An aspartate sits on a loop of the At2g35280-like TPR domain-containing protein from Prunus, a negative charge beside a helical surface rich in phenylalanines. That loop and surface were the site for a 65-residue minibinder with two helices.

The target sequence: MNSKYFTTVGGKRRKHIHLEMPQAFIPELAWFKVMLYVATQSSEDLFRMASVCPLFQTLANTPQVWNTISMAKYPDHPSWYHDNPAVQLFLQQCRACENPESIFREAFEVFFMQGNVEALYGMRIAATAGHMEAAYYVDFLACLELVSQKRMH

The starting binder: MSPIMQEIRKLIYGIYMAKQLIFYHKQKVEEGKDVEENIKKVEENEKEVEENGKKAEELTKELLA

Predicted structure:
């Protein structure tokens, strides 16, 4: 019975089957979770990990990673958009994968630069995804809208 | 959008842009690039954030009154 699986597991197949579980599958999931965390902290560190081997490169280039990757290396400033195709591609990929910071930046410009209140929809999406500054502006603008209605002439 | 609300949104946009510049110039200082000039730029934008923040706060109080 339990006189060590090695002697009483007459079905040494059970022991071999367990020992033959894909080790790459288990480490892959663990590495993916590590990569997601690294992505939230530093896009540079994520891309350094991605250059280590083809597995990491494949894991790094997934929608889940792009959805959570930090955009902090590229502050939201027009001078970085105009003349840098690599940055434009990075920002486009973040947007394509619905990165909350990308959603926030678009909504912020639409509302605060252009004055278009439809931007609150995107702001709420970013807030629901955990974007803290978006959540602040959703609350702030809701308060101002309520006050404006109370001051009805 | 009310005129006072339009002023507030323009101030908030300006504050946001100044904060993006502060972040950029602080990165240059950490990299050791043109340290004195980038520190000066940080200080200039920090002053703009403070000044426009006060104006936005004053206008918000007026709206809420």
């Amino acid at each position: 019975m339990n006189s060590k699986y090695f002697t009483t597991v007459g079905g040494k197949r059970r022991k071999h089957i367990h020992l033959e579980m894909p080790q790459a599958f288990i480490p892959e999931l663990a590495w993916f979770k590590v990569m997601l965390y690294v992505a939230t902290q530093s896009s540079e560190d994520l891309f350094r990990m991605a250059s280590v081997c083809p597995l990491f490169q494949t894991l790094a280039n997934t929608p889940q990673v792009w959805n959570t990757i930090s955009m902090a290396k590229y502050p939201d400033h027009p001078s970085w958009y105009h003349d840098n195709p690599a940055v434009q591609l990075f920002l486009q990929q973040c947007r394509a994968c619905e990165n909350p910071e990308s959603i926030f930046r678009e909504a912020f410009e639409v509302f605060f630069m252009q004055g278009n209140v439809e931007a609150l929809y995107g702001m709420r999406i970013a807030a629901t995804a955990g974007h803290m500054e978006a959540a602040y502006y959703v609350d702030f603008l809701a308060c101002l809208e309520l006050v404006s209605q109370k001051r009805m002439h | 959008m009310s005129p006072i609300m339009q002023e507030i949104r323009k101030l908030i946009y300006g504050i946001y842009m100044a904060k993006q510049l502060i972040f950029y110039h602080k990165q240059k200082v950490e990299e050791g690039k043109d340290v004195e000039e980038n520190i000066k730029k940080v200080e200039e934008n920090e002053k703009e954030v403070e000044e426009n923040g006060k104006k936005a706060e004053e206008l918000t109080k007026e709206l809420l009154a």

Every structure here was computed, and every outcome is a predicted shift in binding, not a measurement. Each trial made replacements in the working design, the best binder so far, and these were kept only if the result scored above it.

The first trial made R9M/A65M. On the binder's first helix, R9 had hydrogen-bonded to the backbone of target F112 and M113 and lain against F112 and G115, while the terminal A65 had no steady partner. The variant scored below the starting design. M9 touched target F111 and F112, but the hydrogen bonds were gone and binder M1 lost its contact with F111. Either loss may have mattered.

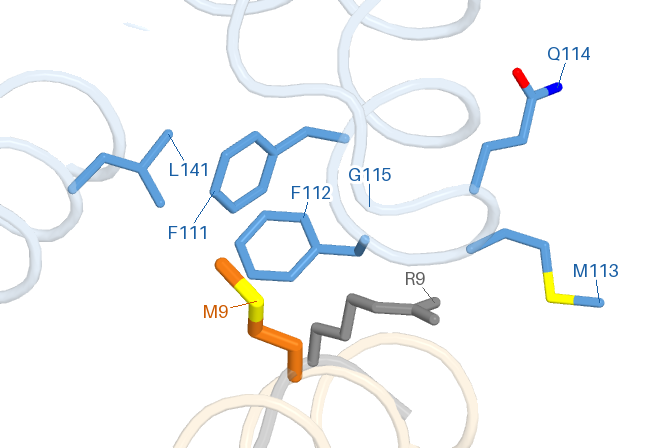
R9M beside target F111, F112, M113 and G115, with the old side chain in gray, the new one in orange and target residues in blue. The close-ups each come from a single predicted structure, whose polar contacts are dashed; the text counts only contacts that most of the models share.

Next came Y16K/Q27E. Binder Y16 had hydrogen-bonded to the loop aspartate, target D76, and rested against F104 and F108; Q27 only grazed target A72, K73 and P75. This pair scored below the working design. K16 kept contact with F108 and formed a salt bridge with target E133, and E27 found no lasting partner. The salt bridge was probably poor compensation for a ring that linked the target's loop and helix.

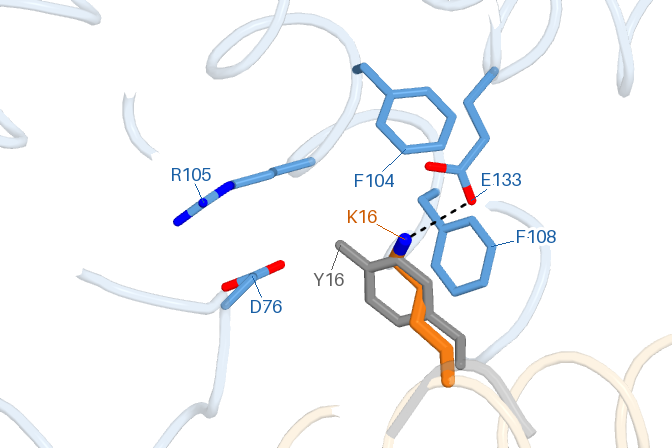
Y16K among target D76, F104, F108 and E133.

In I12A/L63F, the binder's isoleucine had been nestled among target F108, F112, Y137 and F140, and its leucine, on the second helix, had touched target L144. The result scored far below the working design. No binding arrangement could be modelled with confidence. Alanine would plausibly leave a hole among the aromatic rings, though its effect cannot be separated from that of F63.

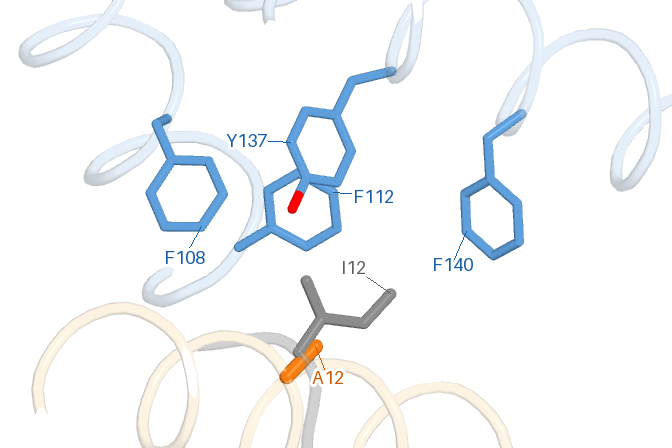
I12A with target F108, F112, Y137 and F140.

The fourth trial was L21F/L63Y. Binder L21 had only brushed target H77, and L63 lay against target L144. It scored above the working design, and both replacements were kept. F21 settled against H77, while Y63 spread across target L144, V147 and S148 and hydrogen-bonded through its backbone to R151. The larger rings seemed to reach surface the leucines had missed, and either could have supplied the gain.

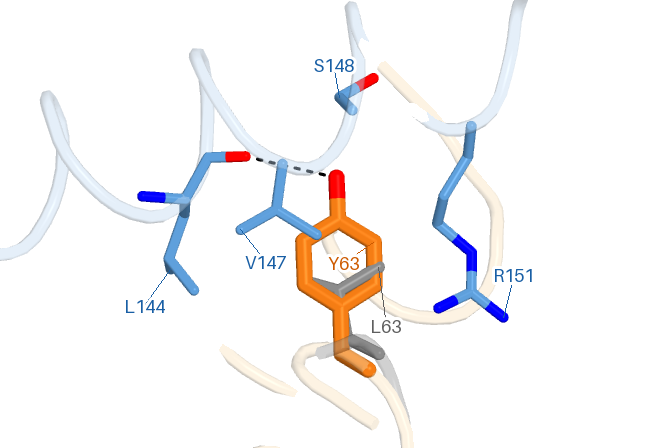
L63Y alongside target L144, V147, S148 and R151.

R9A/V29I removed the arginine that bonded to the backbone of target F112 and M113 and changed a valine with no steady target contact. Scoring above the working design, this variant took its place. A9 touched only F112 and I29 stayed out of the interface, but binder M1 gained contact with target G115, and binder Y13 with target E109. A small residue may have let its neighbors settle closer, although V29I could also have contributed.

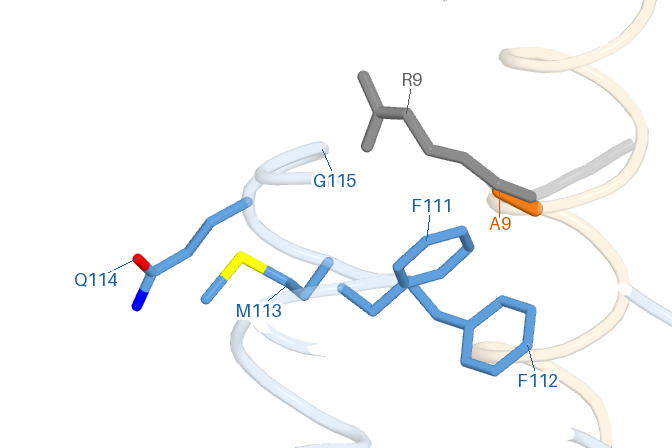
R9A near target F111, F112, M113 and G115.

The sixth trial, M1W/T60E, replaced a methionine resting on target F111 and G115 and a threonine resting on target F140. It scored below the new working design. W1 touched F111 and target V117, E60 hardly reached F140, and binder L64 lost contact with target L144. A charged side chain probably suited that hydrophobic patch poorly, but the tryptophan may share the blame.

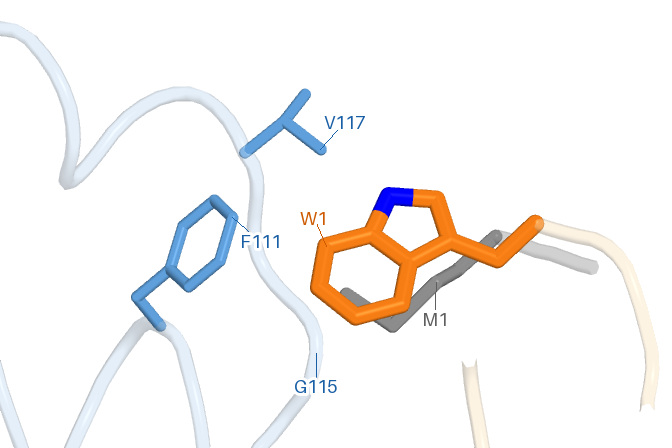
M1W with target F111, G115 and V117.

With M17F/Y24F, the changes faced the target's loop, where binder M17 had touched H77 and binder Y24 had touched W80. The score fell below that of the working design. F17 met target D76 and H77, F24 stayed on W80, and binder Y13 lost target E109. A rigid ring at position 17 might have disturbed nearby packing, or the hydroxyl of Y24 might have helped in a way the contacts did not show.

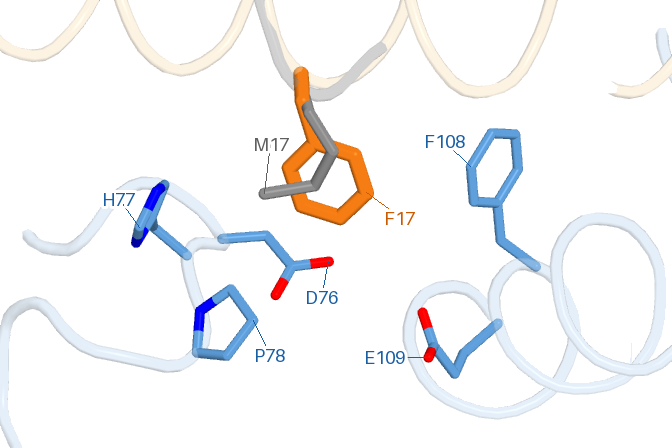
M17F near target D76, H77, P78 and E109.

F23Y/A65L followed. Binder F23 lay on target P75, and the backbone of A65 by now hydrogen-bonded to target R151. The variant scored about level with the working design and was set aside. Y23 stayed on P75 and binder Q27 gained a hydrogen bond to the backbone of target A72, while L65 only skimmed R151. The gain and loss may have cancelled, or both may have been unimportant.

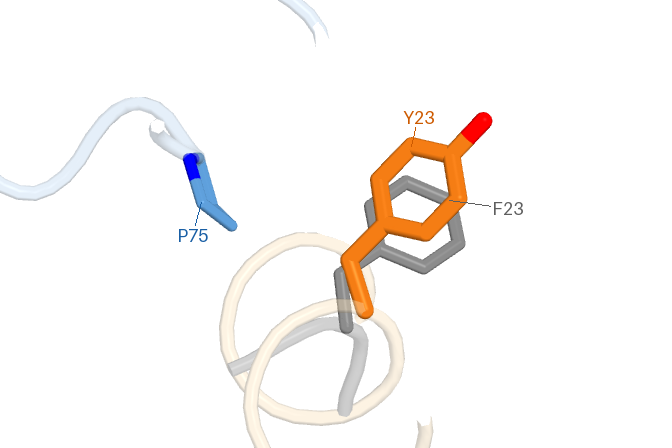
F23Y beside target P75.

The ninth trial, M17L/L64M, changed the binder methionine on target H77 and the leucine on target L144 and V147. The score was essentially unchanged, so the working design stood. M64 covered the same residues as the leucine, L17 merely brushed target D76, and binder Y63 lost a hydrogen bond it had been making to the backbone of L144. That patch appeared to accept either aliphatic side chain at position 64.

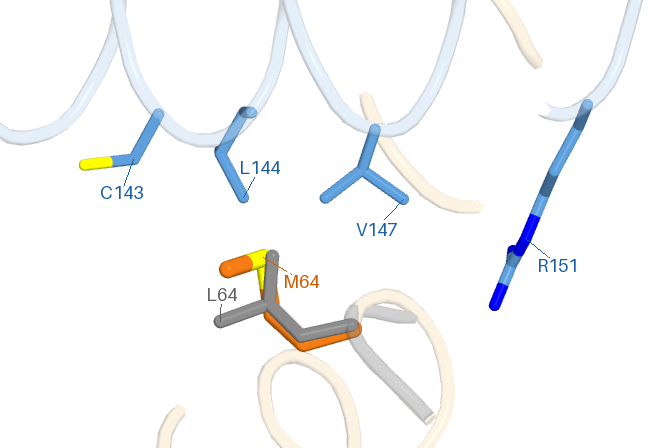
L64M with target C143, L144, V147 and R151.

In A9F/F21Y, the binder's alanine had touched target F112, and its phenylalanine now lay against both target H77 and W80. This scored on a par with the working design and was not kept. F9 reached target F111, F112, L141 and L144, and Y21 added a hydrogen bond to H77. However, binder M1 lost target F111 and G115, and Y63 lost its bond to L144. The new contacts were apparently paid for elsewhere.

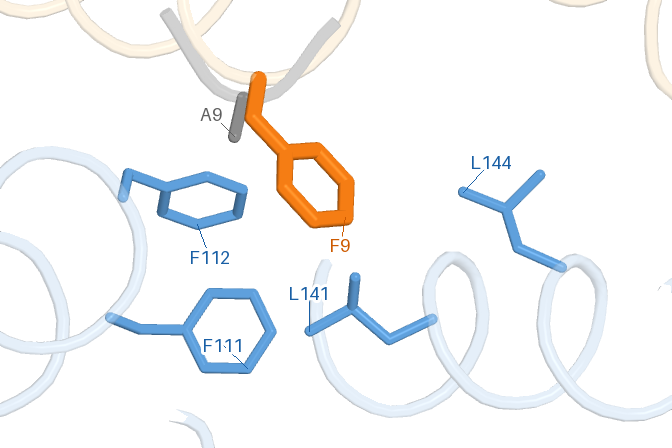
A9F among target F111, F112, L141 and L144.

Y16F/E62G took the hydroxyl from the tyrosine bonded to target D76 and the side chain from a glutamate that scarcely met target R151. It scored far below the working design. F16 still touched D76 and F108, but lost the hydrogen bond and target F104. Binder Q27 lost the contacts it had developed with target K73 and P75. G62 made a backbone hydrogen bond to R151, and Y63 traded its bond to L144 for one to target S148.

Both replacements of Y16 had thus broken the D76 bond and lowered the score, suggesting that it anchored the loop. Glycine tends to destabilize helices, though, and may have added to this drop.

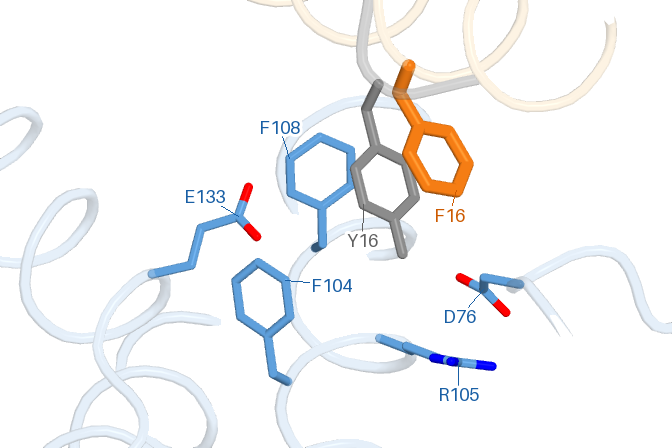
Y16F with target D76, F104, R105 and F108.

The twelfth trial combined A9L/F23Y, at binder positions touching target F112 and P75 respectively. The pair scored below the working design. L9 added target F111, Y23 remained on P75, and Q27 again bonded to target A72, but M1 lost F111 and G115 and Y13 lost E109. Since F23Y had earlier been part of a neutral pair, the leucine was the likelier cause, perhaps by displacing its neighbors.

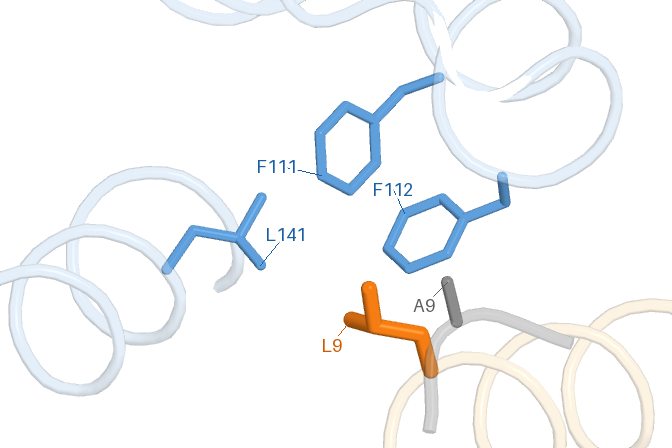
A9L beside target F111, F112 and L141.

M5V/M17L shortened two binder methionines, the first on target L144 and the second on target H77. The resulting design scored below the working one. V5 hardly reached L144 and L17 had no steady partner, although binder E62 and Y63 gained contacts with target R151. M17L had been tolerated alongside L64M, which pointed tentatively to the lost reach at position 5.

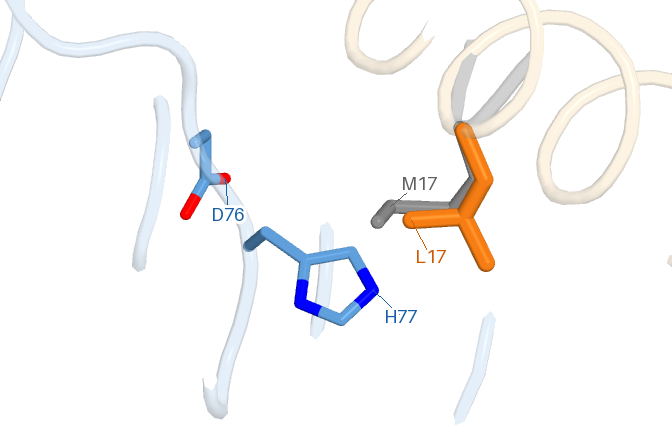
M17L near target D76 and H77.

Then came A9V/F21W, replacing the alanine on target F112 and the phenylalanine on target H77 and W80. The score landed far below the working design's. Both new residues kept those partners, yet binder M1 lost target F111 and G115, and Y13 lost E109. Valine's branching is unfavorable in helices and tryptophan may have been too bulky, but A9L/F23Y had lost the same contacts, so they did not explain the size of this drop.

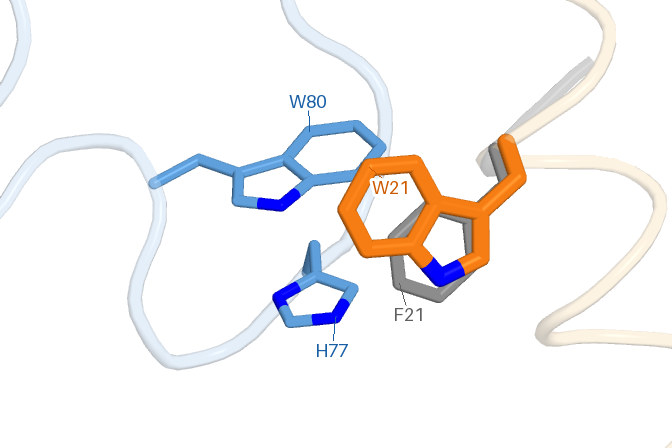
F21W with target H77 and W80.

In F21L/Q27H, the binder ring on target H77 and W80 reverted to leucine, and histidine replaced a glutamine that bonded to the backbone of target K73 and lay on P75. This scored below the working design. L21 touched only H77, H27 moved to W80, and binder Y63 gained a hydrogen bond to target S148. Losing the ring's coverage, the glutamine's bond or both probably loosened the modelled hold on the loop.

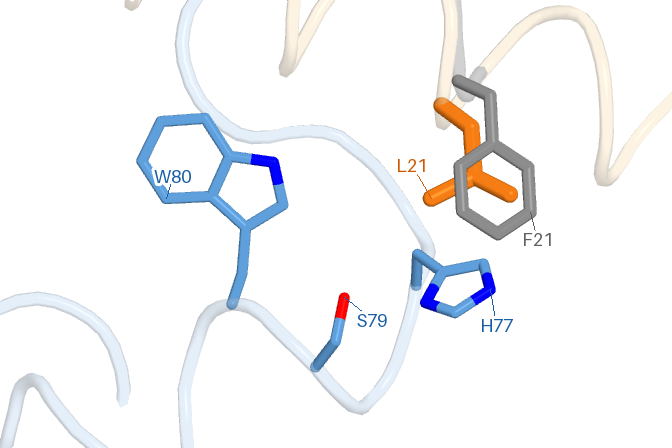
F21L beside target H77, S79 and W80.

The sixteenth trial made F23K/K61L. Binder F23 had rested on target P75, and K61 had no steady target contact. The variant scored above the working design, and both replacements were kept. K23 still lay on P75, presumably through its hydrocarbon stem, L61 stayed off the target, and Q27 gained a hydrogen bond to the backbone of target A72. That bond had also appeared in both F23Y trials without a better score, so the contacts left this gain unexplained.

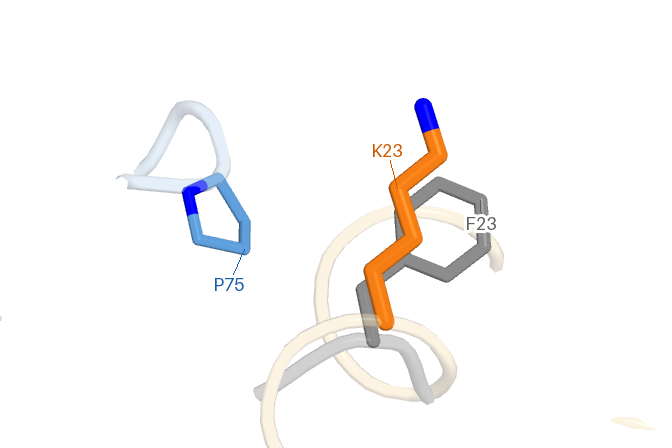
F23K next to target P75.

That design was the best overall. It carried R9A/L21F/F23K/V29I/K61L/L63Y, scored far above the start and had a confidently predicted interface.

Its sequence: MSPIMQEIAKLIYGIYMAKQFIKYHKQKIEEGKDVEENIKKVEENEKEVEENGKKAEELTLEYLA

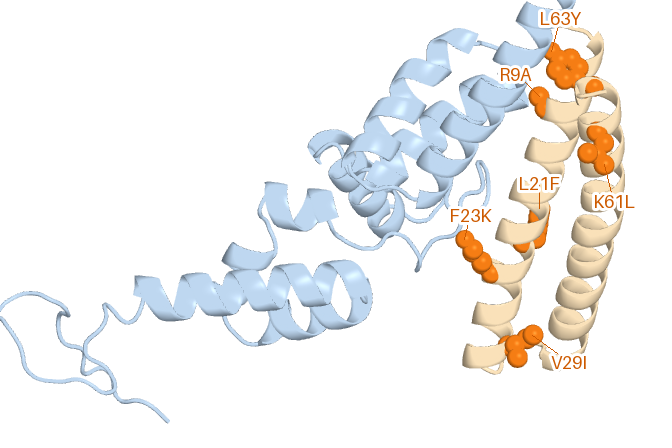
The whole final complex, with the target in pale blue, the binder in pale orange and side chains that differ from the start as orange spheres.

Against this target, the predictions favored a binder built around I12, filling the space among target F108, F112, Y137 and F140, and Y16, offering a ring to target F104 and F108 and a hydroxyl to D76. Binder Y13 and the long, flexible M1 and M5 extended that hydrophobic contact. Alanine at position 9 left these neighbors engaged; of the larger residues tried, only phenylalanine, paired with F21Y, kept pace.

Along the target's loop, the predictions favored a medium-sized ring at binder position 21 against H77 and W80, with Y24 also on W80 and Q27 bonding to the loop's backbone. Position 23 needed no ring to cover target P75. On the second helix, they favored T60 against target F140, with tyrosine at 63 and leucine or methionine at 64 over target L144 and V147.

The changes to avoid were shrinking binder positions 5 or 12, replacing Y16 or Q27, putting valine, leucine or methionine at 9, tryptophan at 1 or 21, glutamate at 60 or glycine at 62, and combining phenylalanines at 17 and 24. Because every trial changed two residues, each preference for a single position remains an inference.